Scientist: The target is a cupin domain-containing protein from Actinomycetota, possibly one domain of a longer chain, and the binder is a nanobody.
Target sequence: MSDDRKMGAIASRVLFENERIRVWEMKLAPGERSDLHRHDHDYVMIQLDGDKVAADFEPDSQDVFGGADLGRVEGEVAFGNVIFAEKGGIETAINIGQKTFHEFVVELLD
Starting nanobody, numbered sequentially: DVQLQASGGGSVQAGGSLRLSCVASQNISKIYALGWYRQVPGSQRERVALIYLDSTIYAGSVEGRFTISRDNAKNSIYLQMNNLKPEDSAVYYCRALDFRDYWGQGTQVTVSS

Here is the predicted structure of the unmutated complex.
């Protein structure tokens, strides 16, 4: 009851779901931000297109790296980059590049 | 599995410098999170420095004094520690994380006033 922040979807739209996984599409135009969201499941990001993306982590984001909040983390985008992440992050994704950012996100539900 | 071997600790006077090294048993170029942590007896292990993707993050207490780096060709992670203070005394551990979590055995740093 103490968290007034509005949480949205972790990505743009759901492409597939069964009892084991949920697959999302994330698509951000240059300069576009995702909703602020919380990852309630471990997930895999599979990058398809873009040049540079960032995540702005909230100060109370659960930090699987065992420390103070991460702030902004930036990454170069390349086709076929695959990144596994544990649940608990609270963040906003931002396309900080010049190309449309496009990725699939696979949530691990089991 | 990745094995991590940390070294480079020792005793130094306040204001001095040390460089810690951590050698991985296999290629680290695909590892997206690499870090240095420290622990004093009776306390929780704290993150000192982290390379995560293309970003580096430092604990506020060491920012501007410590520098983390990686050398993929040598499968190594480094921590350059400058202007050391007595409160930096701890056992320092390196860590590598992809979907599995790997820790080195630690190296002692002791800073005398």
């Amino acid at each position: 009851m103490s968290d007034d922040r509005k949480m949205g979807a972790i990505a743009s739209r759901v492409l597939f779901e069964n009892e084991r996984i949920r697959v999302w599409e994330m698509k951000l135009a240059p300069g576009e931000r995702s909703d602020l969201h919380r990852h309630d499941h471990d997930y895999v990001m599979i990058q398809l297109d873009g040049d540079k993306v960032a995540a702005d982590f909230e100060p109370d984001s659960q930090d699987v790296f065992g420390g103070a909040d991460l702030g902004r983390v930036e990454g170069e985008v390349a086709f076929g980059n695959v990144i596994f992440a544990e649940k608990g992050g609270i963040e906003t994704a931002i396309n900080i590049g010049q190309k449309t950012f496009h990725e699939f996100v696979v949530e691990l539900l089991d | 599995d990745v094995q991590l071997q940390a070294s480079g600790g020792g005793s130094v006077q306040a204001g001095g410098s040390l460089r810690l090294s951590c050698v991985a048993s296999q290629n680290i170029s695909k590892i997206y999170a690499l870090g240095w942590y420290r622990q004093v007896p009776g306390s929780q292990r704290e993150r000192v420095a982290l390379i995560y993707l293309d970003s580096t993050i430092y604990a506020g207490s060491v920012e501007g004094r410590f520098t983390i780096s990686r050398d993929n060709a040598k499968n190594s992670i480094y921590l350059q520690m400058n202007n050391l203070k007595p409160e930096d005394s701890a056992v320092y551990y390196c860590r590598a994380l992809d979907f599995r979590d790997y820790w080195g055995q630690g190296t002692q740093v002791t800073v005398s006033s």
What is the site like?

Colleague: It combines exposed strands with neighbouring loops, mixing hydrophobic and acidic residues. All structures and binding outcomes here are computed, not measured. Each design adds nanobody mutations to the template, the best design so far, and is compared with it.

Scientist: What about leucine in place of Tyr32, glutamate in place of Arg95 and threonine in place of Leu97?

Colleague: That ranks far lower, with no reliable pose. Tyr32, in CDR1, hydrogen-bonds to the backbone of target Phe84, while CDR3's Leu97 rests against target Phe65 and Arg95 grazes it. Polar threonine may suit that ring poorly.

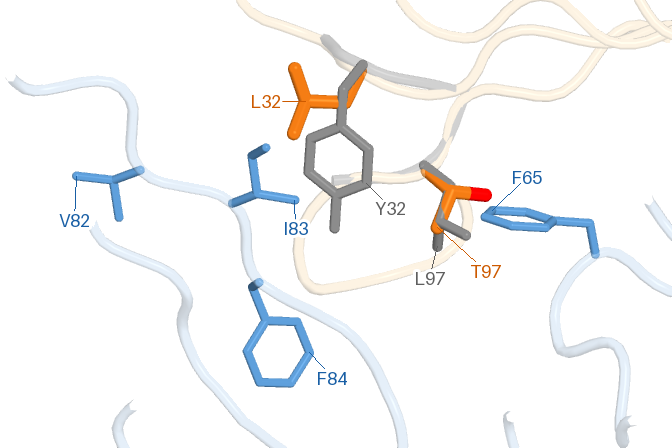
Leu32 and Thr97 overlaid on the template pose near target Phe65 and Phe84, with old side chains gray, new ones orange and target residues blue. In every panel, a dashed line is a polar contact in that particular model; the discussion ignores those that don't recur across predictions.

Scientist: And aspartate in place of Tyr32, threonine in place of Ser55 and tyrosine in place of Arg95?

Colleague: Predicted affinity falls sharply, and no dependable pose emerges. Ser55, in CDR2, touches target Val73 and hydrogen-bonds to the backbone of target Glu74. Threonine keeps a hydroxyl, so an unwelcome charge at 32 is perhaps the likelier problem.

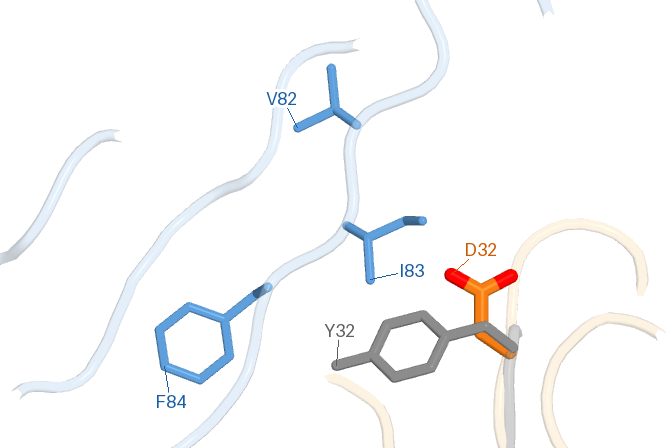
Asp32 overlaid on the template pose beside target Val82, Ile83 and Phe84.

Scientist: Alanine in place of Tyr32, glutamate in place of Ser55 and leucine in place of Phe99?

Colleague: It scores far below the template, with its placement uncertain. Phe99, in CDR3, has no steady contact to lose, but alanine removes Tyr32's ring, and glutamate could be repelled by target Glu74.

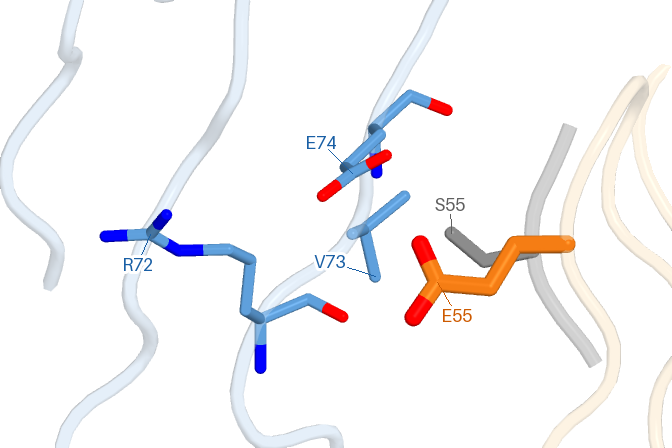
Glu55 overlaid on the template pose near target Arg72, Val73 and Glu74.

Scientist: How about lysine in place of Tyr32, isoleucine in place of Leu50 and aspartate in place of Leu53?

Colleague: It is predicted to bind much worse and has no trustworthy pose. In CDR2, Leu50 meets target Phe65, and Leu53 covers target Val73 and Ile83. Burying aspartate against that hydrophobic pair would probably be costly.

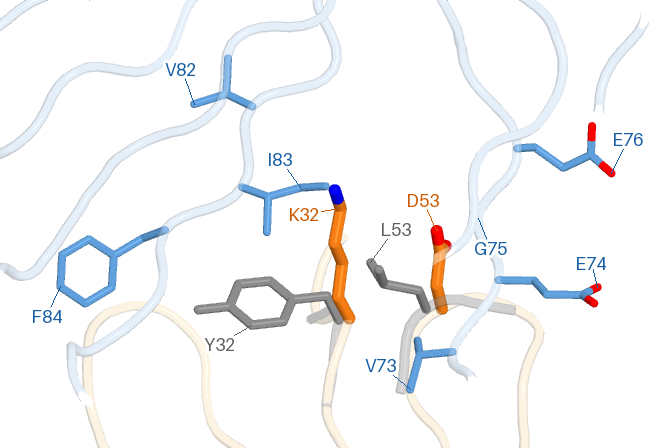
Asp53 and Lys32 overlaid on the template pose near target Val73, Ile83 and Phe84.

Scientist: Proline in place of Tyr32, tyrosine in place of Asp54 and leucine in place of Arg95?

Colleague: These are expected to hurt badly, leaving the pose unresolved. Asp54, in CDR2, lies over target Gly75 and hydrogen-bonds to the backbone at target Glu74 and Glu76. A bulky ring might disturb that fit, and proline could distort CDR1.

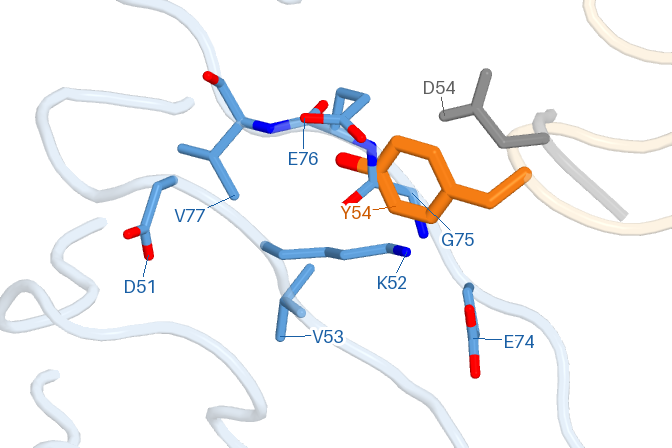
Tyr54 overlaid on the template pose near target Glu74, Gly75 and Glu76.

Scientist: What of phenylalanine in place of Tyr52, glutamate in place of Asp54 and leucine in place of Phe99?

Colleague: That ranks lower, without a convincing pose. Tyr52, in CDR2, nestles among target Phe65, Leu70 and Val73, which should suit phenylalanine too. The longer acid at 54 may fit poorly between the target's glutamates.

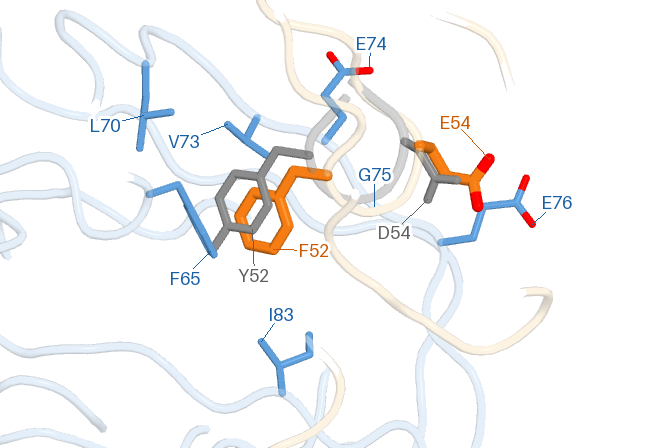
Phe52 and Glu54 with target Phe65, Val73, Glu74 and Glu76.

Scientist: Tryptophan in place of Tyr52, glutamate in place of Asp54 and leucine in place of Ile57?

Colleague: Predicted affinity falls steeply, and the pose is unreliable. Ile57, in CDR2, only brushes target Asp69, Leu70 and Val73. Tryptophan may overfill Tyr52's space, though Glu54 remains a suspect.

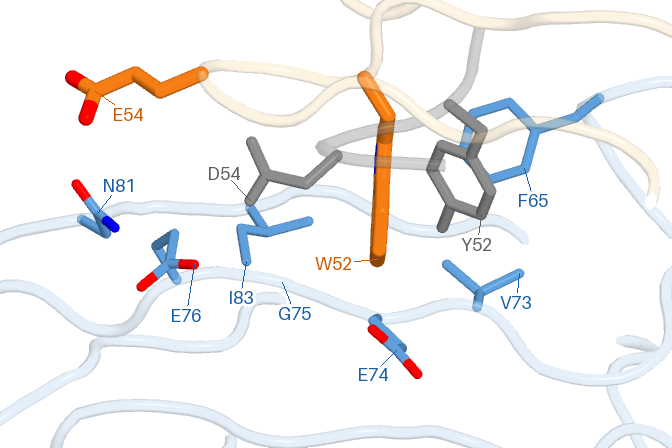
Trp52 and Glu54 with target Phe65, Val73 and Glu76.

Scientist: And phenylalanine in place of Leu50, glycine in place of Tyr52 and histidine in place of Ser55?

Colleague: It ranks about level, but in a different pose. Phe50 lies against target Glu58 and Pro59, His55 touches target Arg5 and hydrogen-bonds to Glu58, and Gly52 has no lasting contact. That says little about the original site, and the template stays.

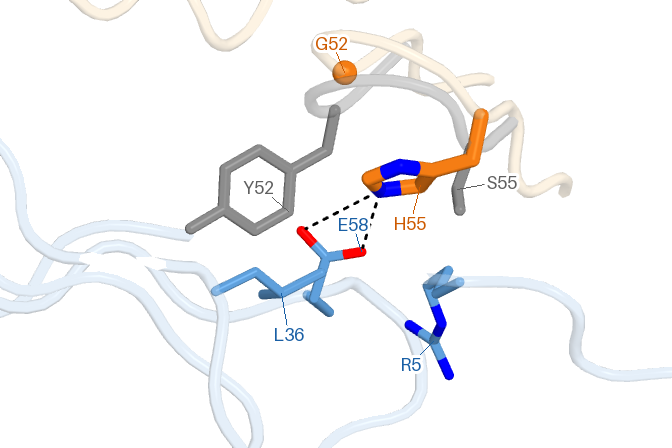
His55 and Gly52 near target Arg5, Leu36 and Glu58, with the old binder overlaid on the new pose.

Scientist: Isoleucine in place of Leu50, methionine in place of Ile57 and glutamine in place of Arg95?

Colleague: That scores far below the template, with no credible pose. Only Leu50 had a firm contact, with target Phe65. Isoleucine branches nearer the backbone and might meet that ring less well, but the contacts don't explain so large a drop.

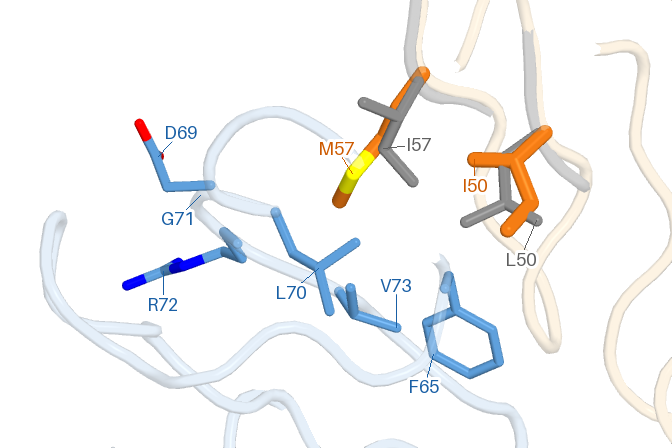
Met57 and Ile50 overlaid on the template pose near target Phe65, Leu70 and Val73.

Scientist: What about asparagine in place of Tyr32, phenylalanine in place of Leu50 and methionine in place of Leu53?

Colleague: It is predicted to bind far better and becomes the template. Asn32 hydrogen-bonds to the backbone of target Val82 instead of Phe84 and touches Ile83, while Phe50 keeps the contact with target Phe65. Met53 retains target Val73 and Ile83 and adds Gly75, plausibly because its flexible chain follows the surface. Arg95 also gains a salt bridge to target Glu86. No mutation can be credited alone.

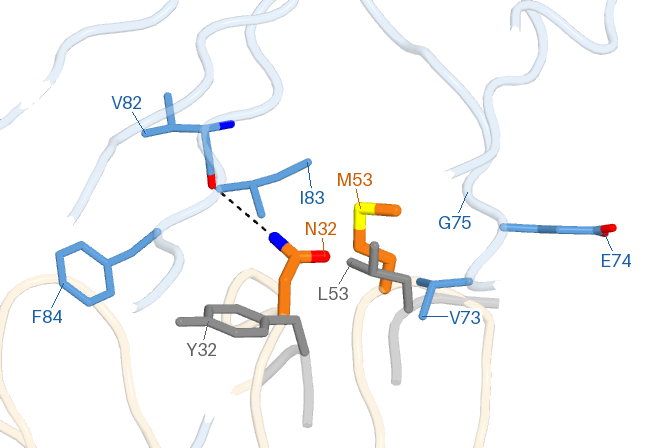
Met53 and Asn32 with target Val73, Gly75, Val82 and Ile83.

Scientist: Alanine in place of Asp54, aspartate in place of Ser55 and alanine in place of Phe99?

Colleague: The design ranks much lower and lacks a reliable pose. In this template Phe99 lies against target Val44 and Phe84, which alanine could hardly reach. Removing Asp54 might ease repulsion from target Glu76, but Asp55 puts an acid near target Glu74.

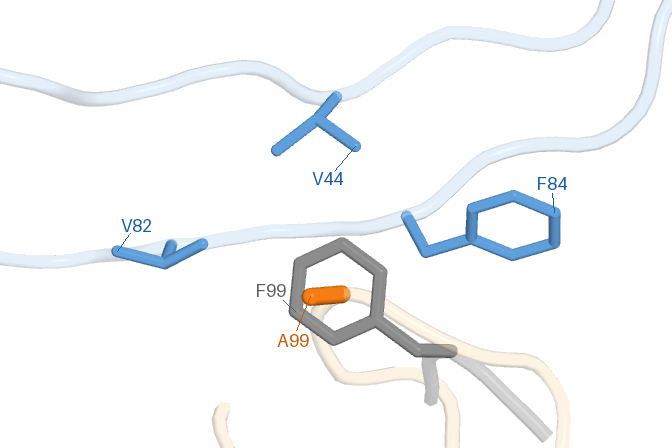
Ala99 with target Val44, Val82 and Phe84.

Scientist: Phenylalanine in place of Leu97, tyrosine in place of Asp98 and tyrosine in place of Phe99?

Colleague: Predicted affinity falls. Phe97 keeps target Phe65 and Glu86 but loses Phe84, and neither tyrosine holds a steady contact. Adding a hydroxyl at 99 may be unfavourable on the hydrophobic patch at target Val44 and Phe84.

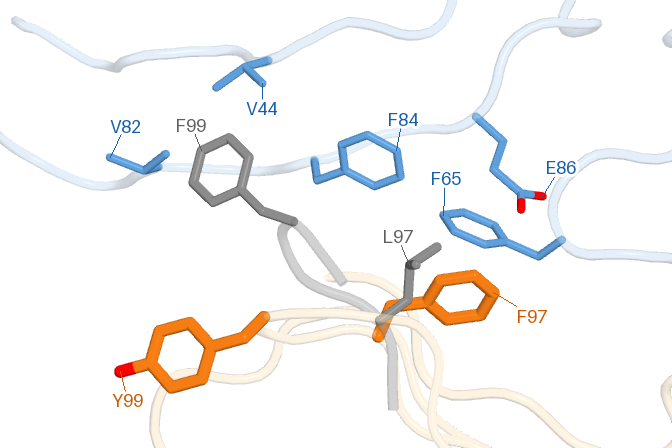
Phe97 and Tyr99 with target Val44, Phe65, Phe84 and Glu86.

Scientist: How about tyrosine in place of Asn32, proline in place of Ala33 and glycine in place of Leu97?

Colleague: It scores above the template and replaces it. The pose shifts: Tyr32 lies on target Asn81 and Ile83 and pairs backbone to backbone with Val82 and Phe84, as adjacent strands do. The nanobody's Lys30 also pairs with target Val82, and Pro33 meets target Phe84 where alanine met Phe65. Gly97 only skims target Phe84, perhaps making room for the shift. These gains seem to outweigh the hydrogen bonds that framework Tyr37 and Arg47 lose to the target's Phe65 loop.

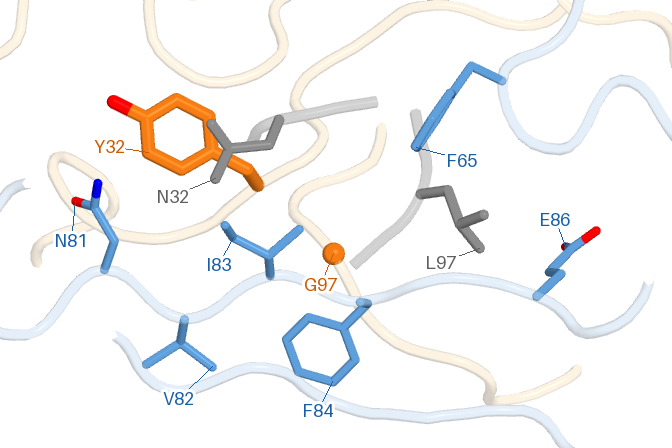
Tyr32 and Gly97 with target Asn81, Val82, Ile83 and Phe84.

Scientist: Glutamate in place of Tyr32, histidine in place of Asp98 and tyrosine in place of Phe99?

Colleague: It is predicted to bind far worse. The pose moves, and Glu32 and Lys30 lose the strand pairing. The template's Phe99 spreads across target Asp42, Tyr43, Val44, Phe84, Ala85, Glu86 and Leu108, whereas Tyr99 merely grazes Glu86. His98 reaching target Phe84 apparently cannot compensate.

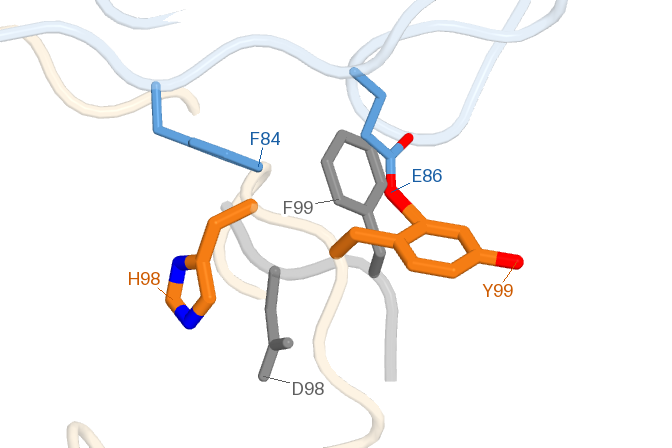
Tyr99 and His98 near target Phe84 and Glu86, with the old binder overlaid on the new pose.

Scientist: And phenylalanine in place of Tyr32, threonine in place of Asp98 and leucine in place of Phe99?

Colleague: That ranks lower. Phe32 preserves tyrosine's contacts, suggesting the hydroxyl is dispensable, and Thr98 stays peripheral. Leu99 loses all steady contact, so the missing ring there is the likeliest cause.

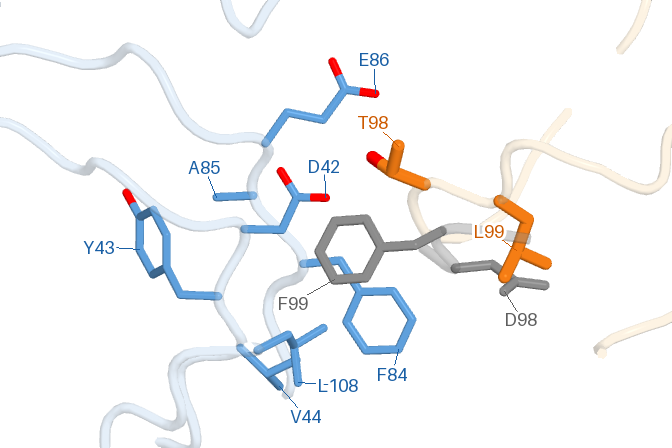
Leu99 and Thr98 with target Val44, Phe84, Glu86 and Leu108.

Scientist: Tryptophan in place of Pro33, phenylalanine in place of Met53 and tyrosine in place of Ala59?

Colleague: They are expected to hurt greatly, and no pose is dependable. Pro33 sits against target Phe84, Met53 against target Gly75 and Ile83, and CDR2's Ala59 just reaches target Gly66. Large, rigid rings may crowd these places.

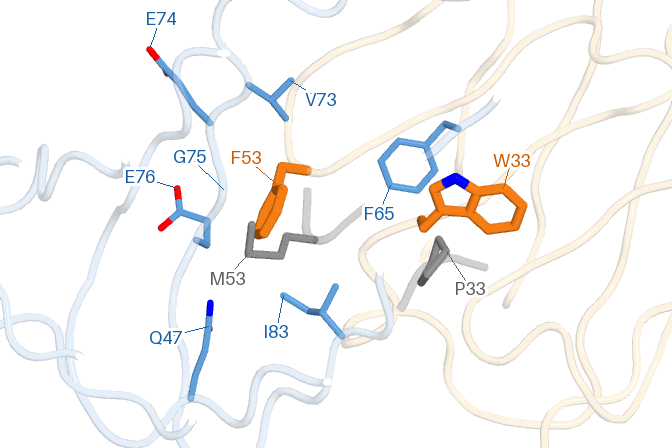
Phe53 and Trp33 with target Phe65, Gly75 and Ile83.

Scientist: Arginine in place of Gly97, asparagine in place of Asp98 and tryptophan in place of Phe99?

Colleague: Predicted affinity falls a long way. Arg97 forms a salt bridge with target Glu86, and Asn98 stays marginal, but the pose shifts. Trp99 keeps only target Phe84, and Lys30 loses its hydrogen bonds. The added bulk may dislodge both CDR3 and CDR1.

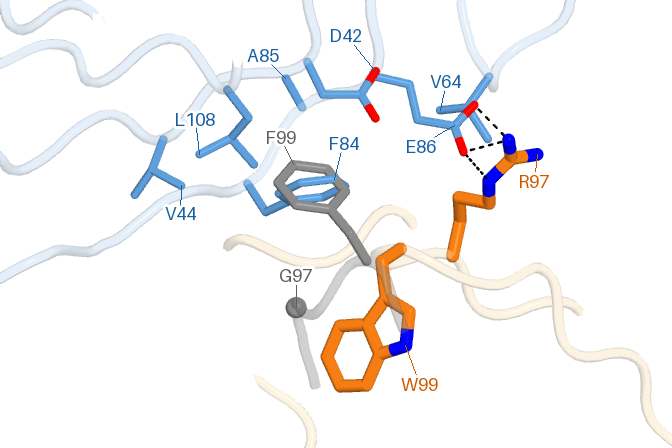
Trp99 and Arg97 with target Val44, Phe84, Glu86 and Leu108.

Scientist: What about leucine in place of Phe50, isoleucine in place of Tyr52 and valine in place of Ala59?

Colleague: This ranks higher and becomes the template. Leu50 still meets target Phe65, Ile52 keeps target Phe65 and Val73 while giving up Ile83, and Val59 has no steady contact. Pro33 gains target Phe65, and Tyr37 regains its hydrogen bond to that residue's backbone. Smaller side chains at 50 and 52 may let the target's loop settle closer.

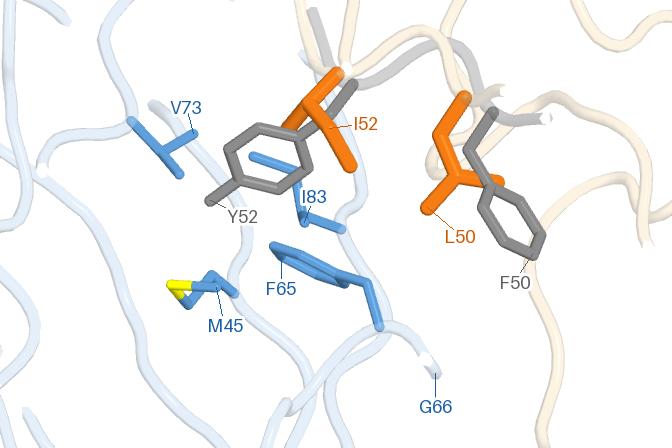
Ile52 and Leu50 with target Phe65, Val73 and Ile83.

Scientist: Which design is best overall?

Colleague: That one, which ranks far above the start and has a confidently predicted interface. It carries Pro33, Ile52, Met53, Val59 and Gly97, with Tyr32 and Leu50 restored.
Final sequence: DVQLQASGGGSVQAGGSLRLSCVASQNISKIYPLGWYRQVPGSQRERVALIIMDSTIYVGSVEGRFTISRDNAKNSIYLQMNNLKPEDSAVYYCRAGDFRDYWGQGTQVTVSS

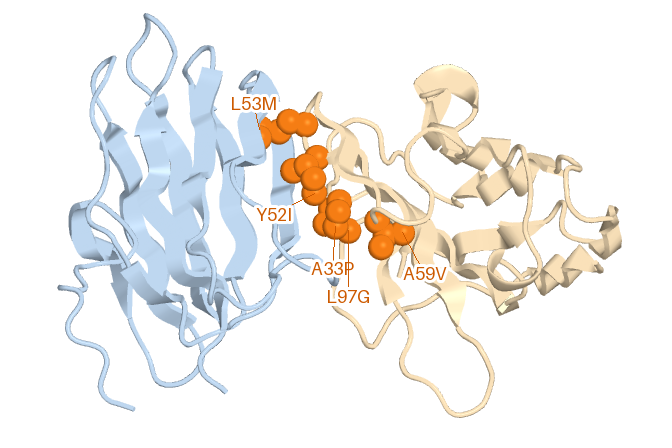
The whole final complex, with the target pale blue, the binder pale orange and side chains that differ from the start as orange spheres.

Scientist: So what does this target want from a binder?

Colleague: The predictions favor CDR1 pairing its backbone with target Val82 and Phe84 through Lys30 and Tyr32, with an aromatic ring at 32 over target Ile83. They favor compact hydrophobic residues at 33, 50 and 52 around target Phe65, and flexible methionine at 53 over target Gly75 and Ile83. Asp54 and Ser55 hydrogen-bond to the target's backbone from Glu74 to Glu76, while framework Tyr37 and Arg47 hold its Phe65 loop, Arg47 forming a salt bridge with target Asp63.

In CDR3, they favor glycine at 97, phenylalanine at 99 against target Val44, Phe84 and Leu108, and Arg100 paired with target Glu86. Since mutations always come in groups, the cautions are inferences: avoid charges at 32, acids at 53 and 55, large rings at 33 and 53, tryptophan at 52, and replacing Asp54 or Phe99.